Minibinder substitutions against ubiquitin-conjugating enzyme E2 1

The target was ubiquitin-conjugating enzyme E2 1, a member of the family that carries activated ubiquitin on its way to substrate proteins. The site covered the face of a beta sheet, its adjoining loops and a neighbouring helix.

Target sequence: MTTPSRRRLMRDFKKLQEDPPAGVSGAPTEDNILTWEAIIFGPQETPFEDGTFKLSLEFTEEYPNKPPTVKFISKMFHPNVYADGSICLDILQNRWSPTYDVAAILTSIQSLLDEPNPNSPANSLAAQLYQENRREYEKRVQQIVEQSWLNFGENEGDAVLKDDVEIEEIAAPGANDADDDRMDEGASGSNA

Starting minibinder, 63 residues: FEEELREMYRKMREVEPKNFIRVMRELYELLKRMKRAGLELPEELRELVEERKIDFLRWIRSQ

This is the structural model for those sequences.
Amino acid sequence: MTTPSRRRLMRDFKKLQEDPPAGVSGAPTEDNILTWEAIIFGPQETPFEDGTFKLSLEFTEEYPNKPPTVKFISKMFHPNVYADGSICLDILQNRWSPTYDVAAILTSIQSLLDEPNPNSPANSLAAQLYQENRREYEKRVQQIVEQSWLNFGENEGDAVLKDDVEIEEIAAPGANDADDDRMDEGASGSNA
Amino acid sequence: FEEELREMYRKMREVEPKNFIRVMRELYELLKRMKRAGLELPEELRELVEERKIDFLRWIRSQ
């Protein structure tokens, strides 16, 4: 059954396929066009550079009149991102406009990684470090970037393990993860 | 570090998109050790990483 929201989301998806913004990707899940997954690379020349972050977008049949709910699935350390991955961004709240599409949402979140908003602190430690101890902020972000790679190959496991009980682990750098369990000698892929 | 860098350059040049994240983890572990020694990644390797990131997103889009 096709609805106006579902037709709009099909157009948004087609636009993403035909004119993808740099460093982002997004697509609906196979079983529900109202549920999307997205990937954002951290912007160059930021502490997030090369980080590979997964997000979920949950739409309702009121899209585009109402914004989707957007959350980081990857662990994140950013002044405007809550511990549960929710994002404090005005276009997802009181500044939403039906003219925004999925490409605009993803590029706005990518820009937020580069330019935190000091007036919307969602993570007080991250906001404090960003303003008062930039070196420590960047060190914590680098740990998050590393975690984005370590957990990326375990998408299903990561979703299962994110039962709200593990939120505090973000401050334990290099706690135990053995480096040698992921090293295959055969990094033999040719250019594809 | 020269031998490890040559090996990493070859891996990154040859990596298939599905394996990109694994090779990035290996690169990052090397980079951490190089930073302790006061060294930075060569510019040529950084540029190759950017090319592989583009390949990776293209592969993701086709899934």
């Amino acid at each position: 059954m096709t609805t106006p929201s579902r037709r709009r989301l099909m157009r948004d998806f087609k636009k993403l396929q035909e004119d993808p913004p740099a460093g982002v990707s997004g697509a609906p899940t196979e079983d529900n066009i109202l549920t999307w997954e997205a990937i954002i690379f951290g912007p160059q020349e930021t502490p997030f550079e090369d980080g590979t972050f997964k997000l979920s977008l949950e739409f309702t049949e009121e899209y585009p009149n109402k914004p989707p709910t957007v959350k980081f699935i990857s662990k994140m350390f950013h002044p405007n991102v809550y511990a549960d991955g929710s994002i404090c961004l005005d276009i997802l709240q009181n500044r939403w406009s039906p003219t925004y599409d999925v490409a605009a949402i993803l590029t706005s979140i990518q820009s937020l990684l580069d330019e935190p908003n000091p007036n919307s602190p969602a993570n007080s430690l991250a906001a404090q470090l960003y303003q008062e101890n930039r070196r420590e902020y960047e060190k914590r972000v680098q740990q998050i970037v590393e975690q984005s790679w370590l957990n990326f190959g375990e998408n299903e496991g990561d979703a299962v393990l994110k039962d709200d009980v593990e939120i505090e682990e973000i401050a334990a750098p290099g706690a135990n993860d053995a480096d040698d369990d992921r090293m295959d000698e055969g990094a033999s892929g040719s250019n594809a | 570090f020269e031998e490890e860098l040559r090996e990493m350059y070859r891996k990154m040049r040859e990596v298939e998109p599905k394996n990109f994240i694994r090779v990035m983890r290996e690169l990052y572990e090397l980079l951490k050790r190089m930073k302790r020694a006061g060294l930075e990644l060569p510019e040529e390797l950084r540029e190759l990483v950017e090319e592989r990131k583009i390949d990776f997103l293209r592969w993701i889009r086709s899934q």

All structures and outcomes here were computed, and none was measured in a laboratory. In the starting model, the binder's second and third helices lay across the target's hydrophobic Ile39, Phe41, Trp149 and Phe152, with the acidic Glu49, Asp50 and Glu146 nearby. Each round altered the baseline, meaning the best design so far, and was compared with it.

Round 1. Arg61Phe was predicted to boost binding greatly and became the baseline. Near the end of helix 3, arginine had rested against the target's Pro20. In a shifted pose, phenylalanine covered target residues Ser25 to Ala27 and Glu37 to Ile39, and reached Val160 and Leu161. The small side chains on these strands probably left room for a flat ring.

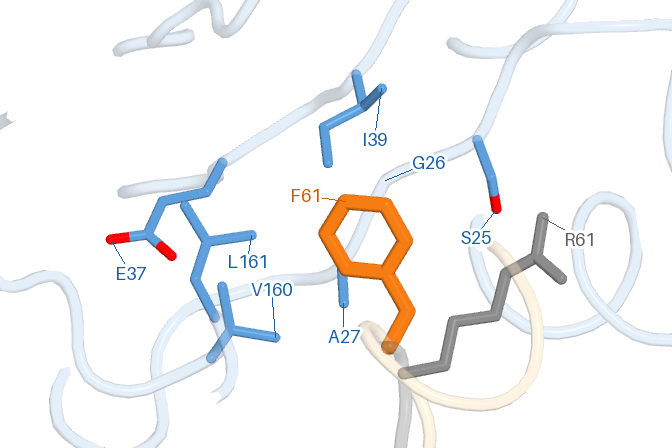
Arg61Phe, with the old binder laid onto the new pose, the old side chain gray, the new one orange, and target residues including Gly26, Ala27 and Ile39 blue. The close-ups each come from a single predicted structure, whose polar contacts are dashed; the text goes by what most predictions agree on, which may be fewer bonds.

Round 2. Lys11Arg + Arg22Leu left predicted binding about the same and was not kept. Position 11, in helix 1, had no lasting target contact with either side chain, while position 22, in helix 2, only grazed the target's Glu166 before and after.

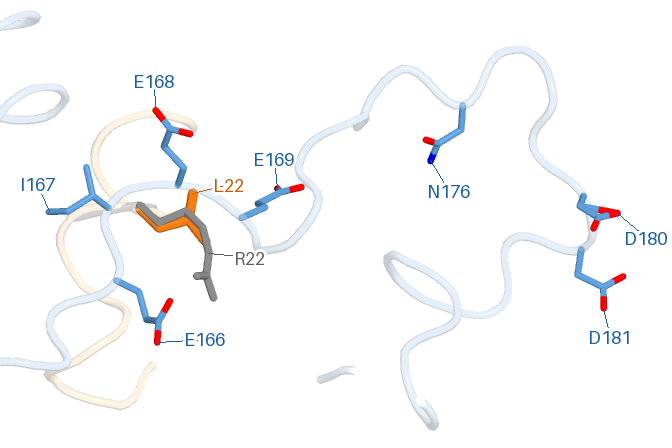
Arg22Leu, with target residues including Glu166, Ile167 and Glu168.

Round 3. With Phe20Trp, the modelled interface deteriorated, so phenylalanine stayed. This helix 2 residue had leaned on the target's Phe41, whereas tryptophan found no stable partner. The binder shifted and its Ile21 lost the target's Thr52, suggesting that the larger ring did not fit.

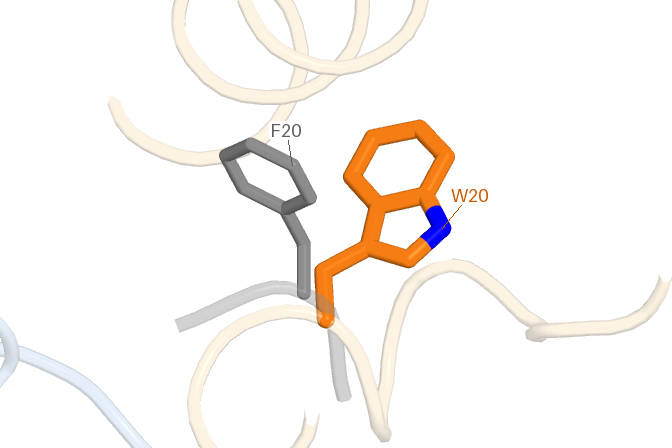
Phe20Trp, with the old binder superimposed on the new pose.

Round 4. Trp59Val underperformed in silico and was dropped. The helix 3 tryptophan had touched the target's Lys162, Asp164 and Val165, and valine held none of them. As the pose moved, binder Ile60 also lost target Ile39, Phe152 and Leu161, so the large ring may have helped seat this end of the helix.

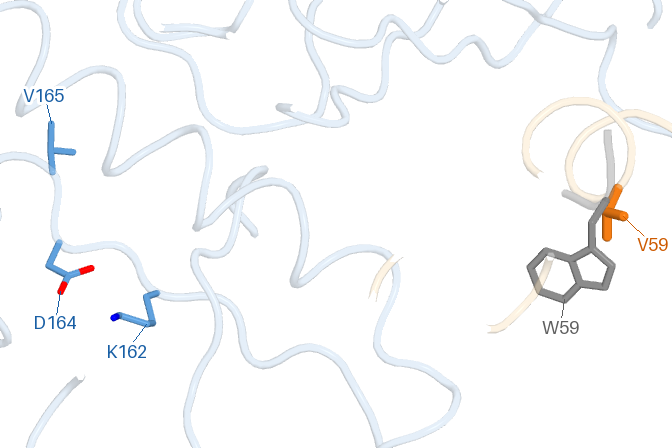
Trp59Val beside target Lys162, Asp164 and Val165.

Round 5. Arg22Lys brought neither a predicted gain nor a loss, and the baseline stood. A glancing contact with the target's Glu166 vanished, and a change of pose parted binder Phe61 from target Leu161. Neither contact appeared to matter much.

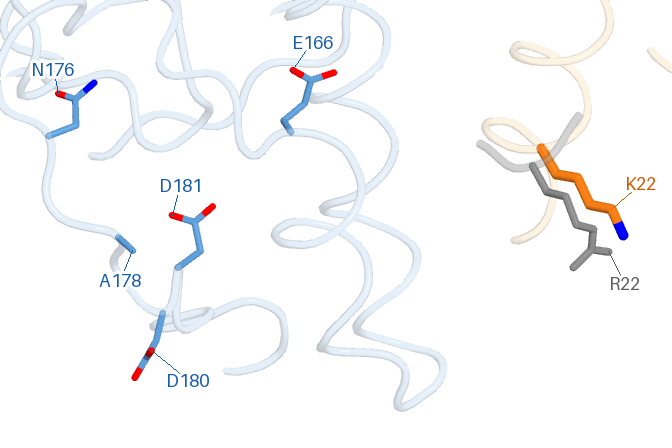
Arg22Lys, with target residues including Glu166, Asn176 and Asp180.

Round 6. Glu26Phe + Lys32Thr matched the baseline in silico and was set aside. In helix 2, position 26 stayed off the interface, while position 32 traded a salt bridge to target Glu146 for a faint touch on Gln142. In the shifted pose, binder Arg46 paired with target Glu49 and Asp50, which may have compensated.

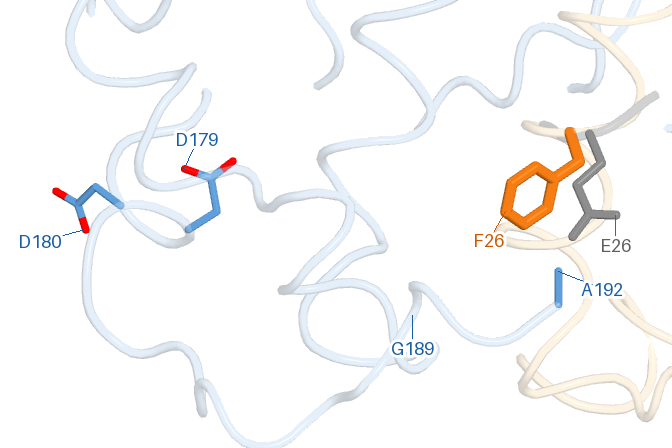
Glu26Phe, with target Asp179, Asp180, Gly189 and Ala192.

Round 7. Ile54Met + Ile60Tyr was predicted to strengthen binding, and both helix 3 substitutions were carried forward. Met54 reached the target's loop residues Pro20 and Ala22, where isoleucine had made no consistent contact. Tyr60 kept target Ile39 and Phe152, gave up Leu161 and Lys162, and hydrogen-bonded to Glu37 as the pose adjusted. Either substitution, or both, could have supplied the gain.

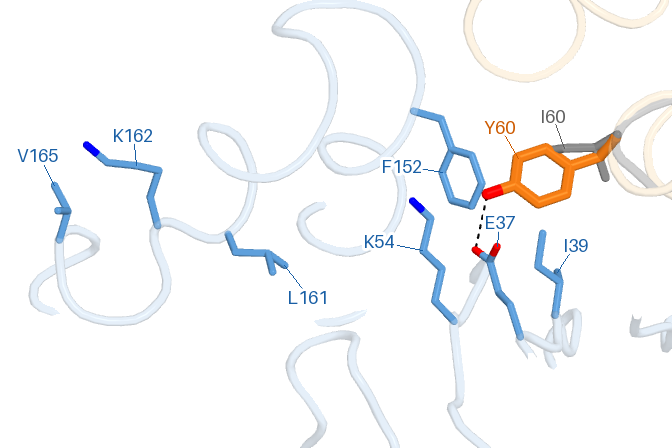
Ile60Tyr among target residues including Glu37, Ile39 and Phe152.

Round 8. Phe61Arg produced a large predicted loss and was rejected. Of the target strand residues beneath the ring, arginine retained only Ala27, and binder Tyr60 switched its hydrogen bond from target Glu37 to Lys54. As in round 1, a flexible, charged side chain seemed a poor cover for this surface.

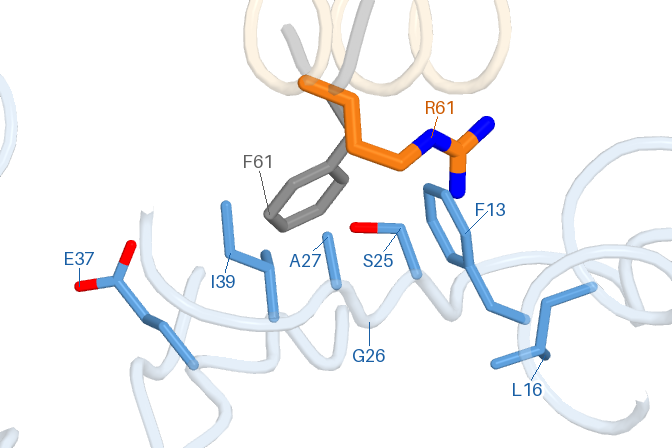
Phe61Arg, with target residues including Ser25, Ala27 and Glu37.

Round 9. The modelled interface improved with Leu31Lys, which entered the baseline. Leucine had not engaged the target from this helix 2 position, but lysine formed salt bridges with the target's Glu49 and Asp50. A positive charge complements that acidic loop, although this comparison could not separate the effect of adding lysine from that of removing leucine.

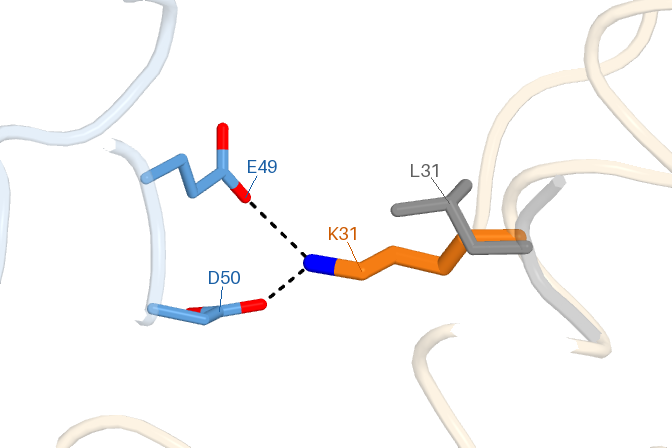
Leu31Lys beside target Glu49 and Asp50.

Round 10. Glu50Gln made no appreciable difference to predicted binding and was not adopted. In helix 3, glutamine still lay against the target's Gln44 but no longer hydrogen-bonded to it. It also removed a negative charge near the target's Asp50, so the two effects may have cancelled.

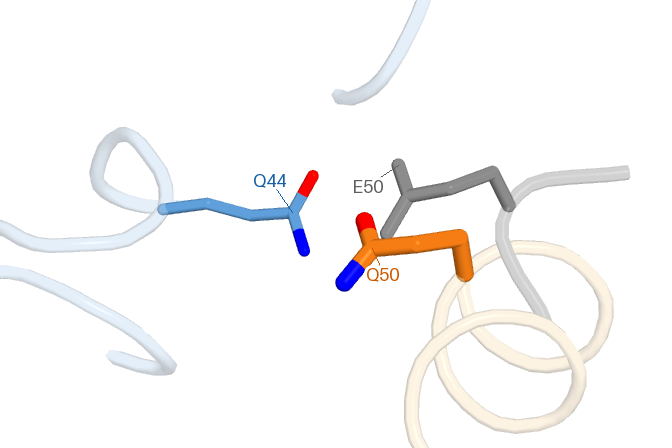
Glu50Gln beside target Gln44.

Round 11. Predicted binding held level with Lys31Ala, and lysine remained in the baseline. Alanine gave up the salt bridges to target Glu49 and Asp50, while binder Lys53 settled against that aspartate. The bridges therefore looked dispensable, and unlikely to explain round 9 on their own.

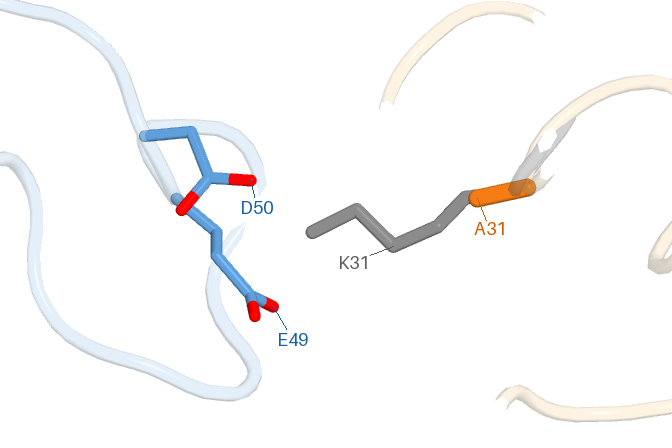
Lys31Ala, with target Glu49 and Asp50.

Round 12. Lys31Ile performed on a par with the baseline in silico and was not retained. Isoleucine lost the same salt bridges and merely brushed target Asp50, against which binder Lys53 again settled. The contacts did not explain why lysine, alanine and isoleucine fared alike when leucine had done worse than lysine.

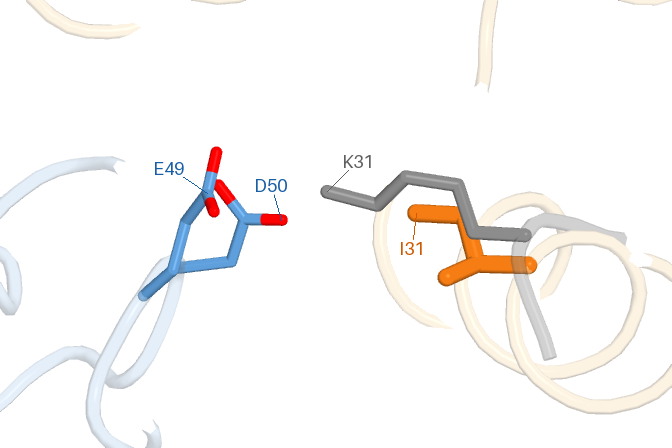
Lys31Ile near target Glu49 and Asp50.

Round 13. Leu57Met + Phe61His was predicted to diminish binding and was discarded. In helix 3, Met57 kept leucine's target partners, Gly23 to Ser25, Ile39 and Phe41. His61 hydrogen-bonded to target Ser25 but lost the strand from Glu37 to Ile39. The smaller, more polar ring was a plausible cause, though neither substitution was tested alone.

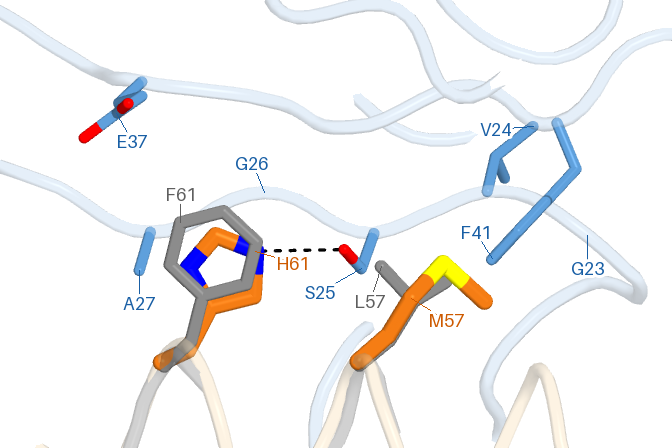
Leu57Met + Phe61His, with the old binder overlaid on the new pose and target residues including Ser25, Glu37 and Phe41.

Round 14. Tyr28Asn had little effect on computed binding, so tyrosine stayed. From helix 2, tyrosine had spanned the target helix at Gln142, Val145, Glu146 and Trp149, while asparagine met only Trp149. The wider coverage apparently added little, or was offset by binder Lys53 nestling against target Asp50.

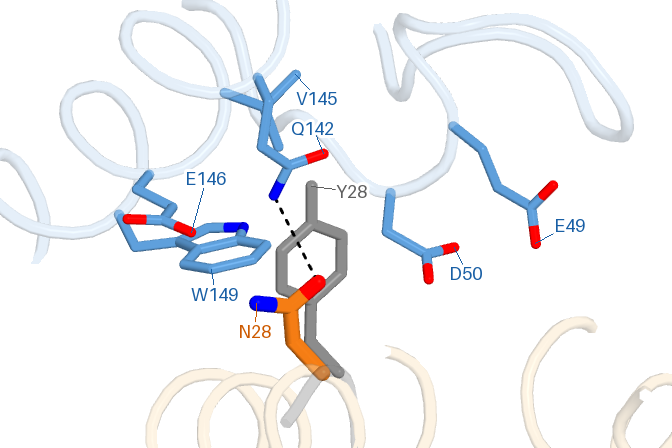
Tyr28Asn, with target residues including Gln142, Val145, Glu146 and Trp149.

Round 15. With Glu29Asn, predicted binding was essentially unchanged, and the baseline was kept. The helix 2 glutamate had sat near the target's like-charged Glu146, and asparagine made no persistent contact. Any repulsion it relieved was probably weak.

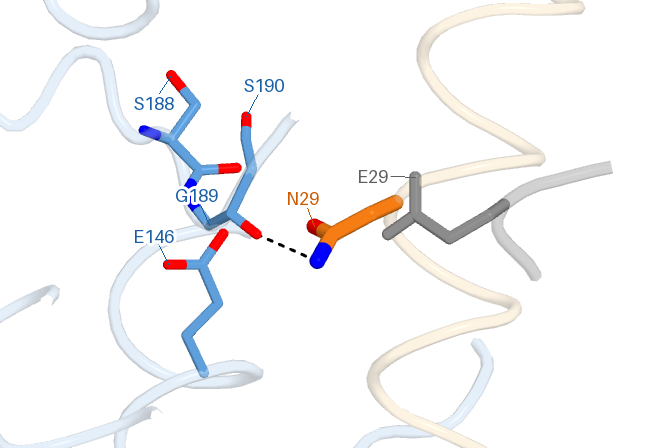
Glu29Asn, with target Glu146, Ser188, Gly189 and Ser190.

The best design overall came from round 9 and carried Leu31Lys + Ile54Met + Ile60Tyr + Arg61Phe. It far outperformed the start in silico, and its interface was predicted with confidence.

Final sequence: FEEELREMYRKMREVEPKNFIRVMRELYELKKRMKRAGLELPEELRELVEERKMDFLRWYFSQ

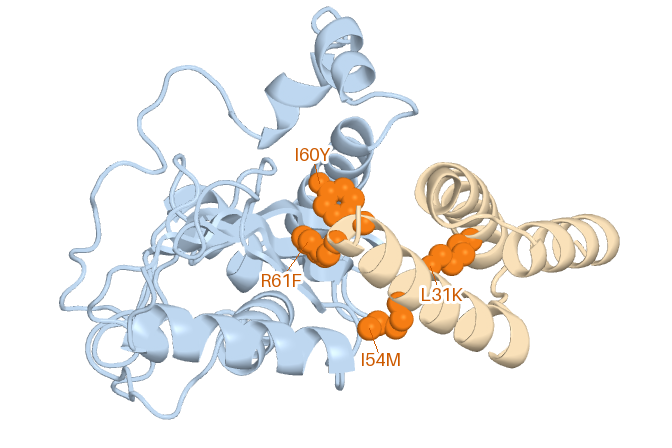
The whole final complex, with the target pale blue, the binder pale orange and the side chains that differ from the start as orange spheres.

The predictions most clearly favored phenylalanine at binder position 61, lying across the target strands around Gly26 and Ala38. They also favored Met54 and Tyr60 as a pair, giving a flexible hydrophobic chain by the target's Pro20 and a hydrogen-bonding ring by its Glu37. Phenylalanine was preferred to tryptophan at binder position 20, against target Phe41. Tryptophan was preferred to valine at binder position 59, although it made no regular contact in the final model. Binder Ile21, Met24, Phe56 and Leu57 completed the hydrophobic cover over target Ile39, Phe41, Trp149 and Phe152, but their individual contributions were not tested.

The predictions were more tolerant around the acidic rim, where binder positions 28, 29 and 50 accepted neutral amides, and position 31 accepted lysine, alanine or isoleucine. The binder choices they disfavored were Arg61 above all, along with Trp20, Val59, Leu31 and the combination of Met57 with His61.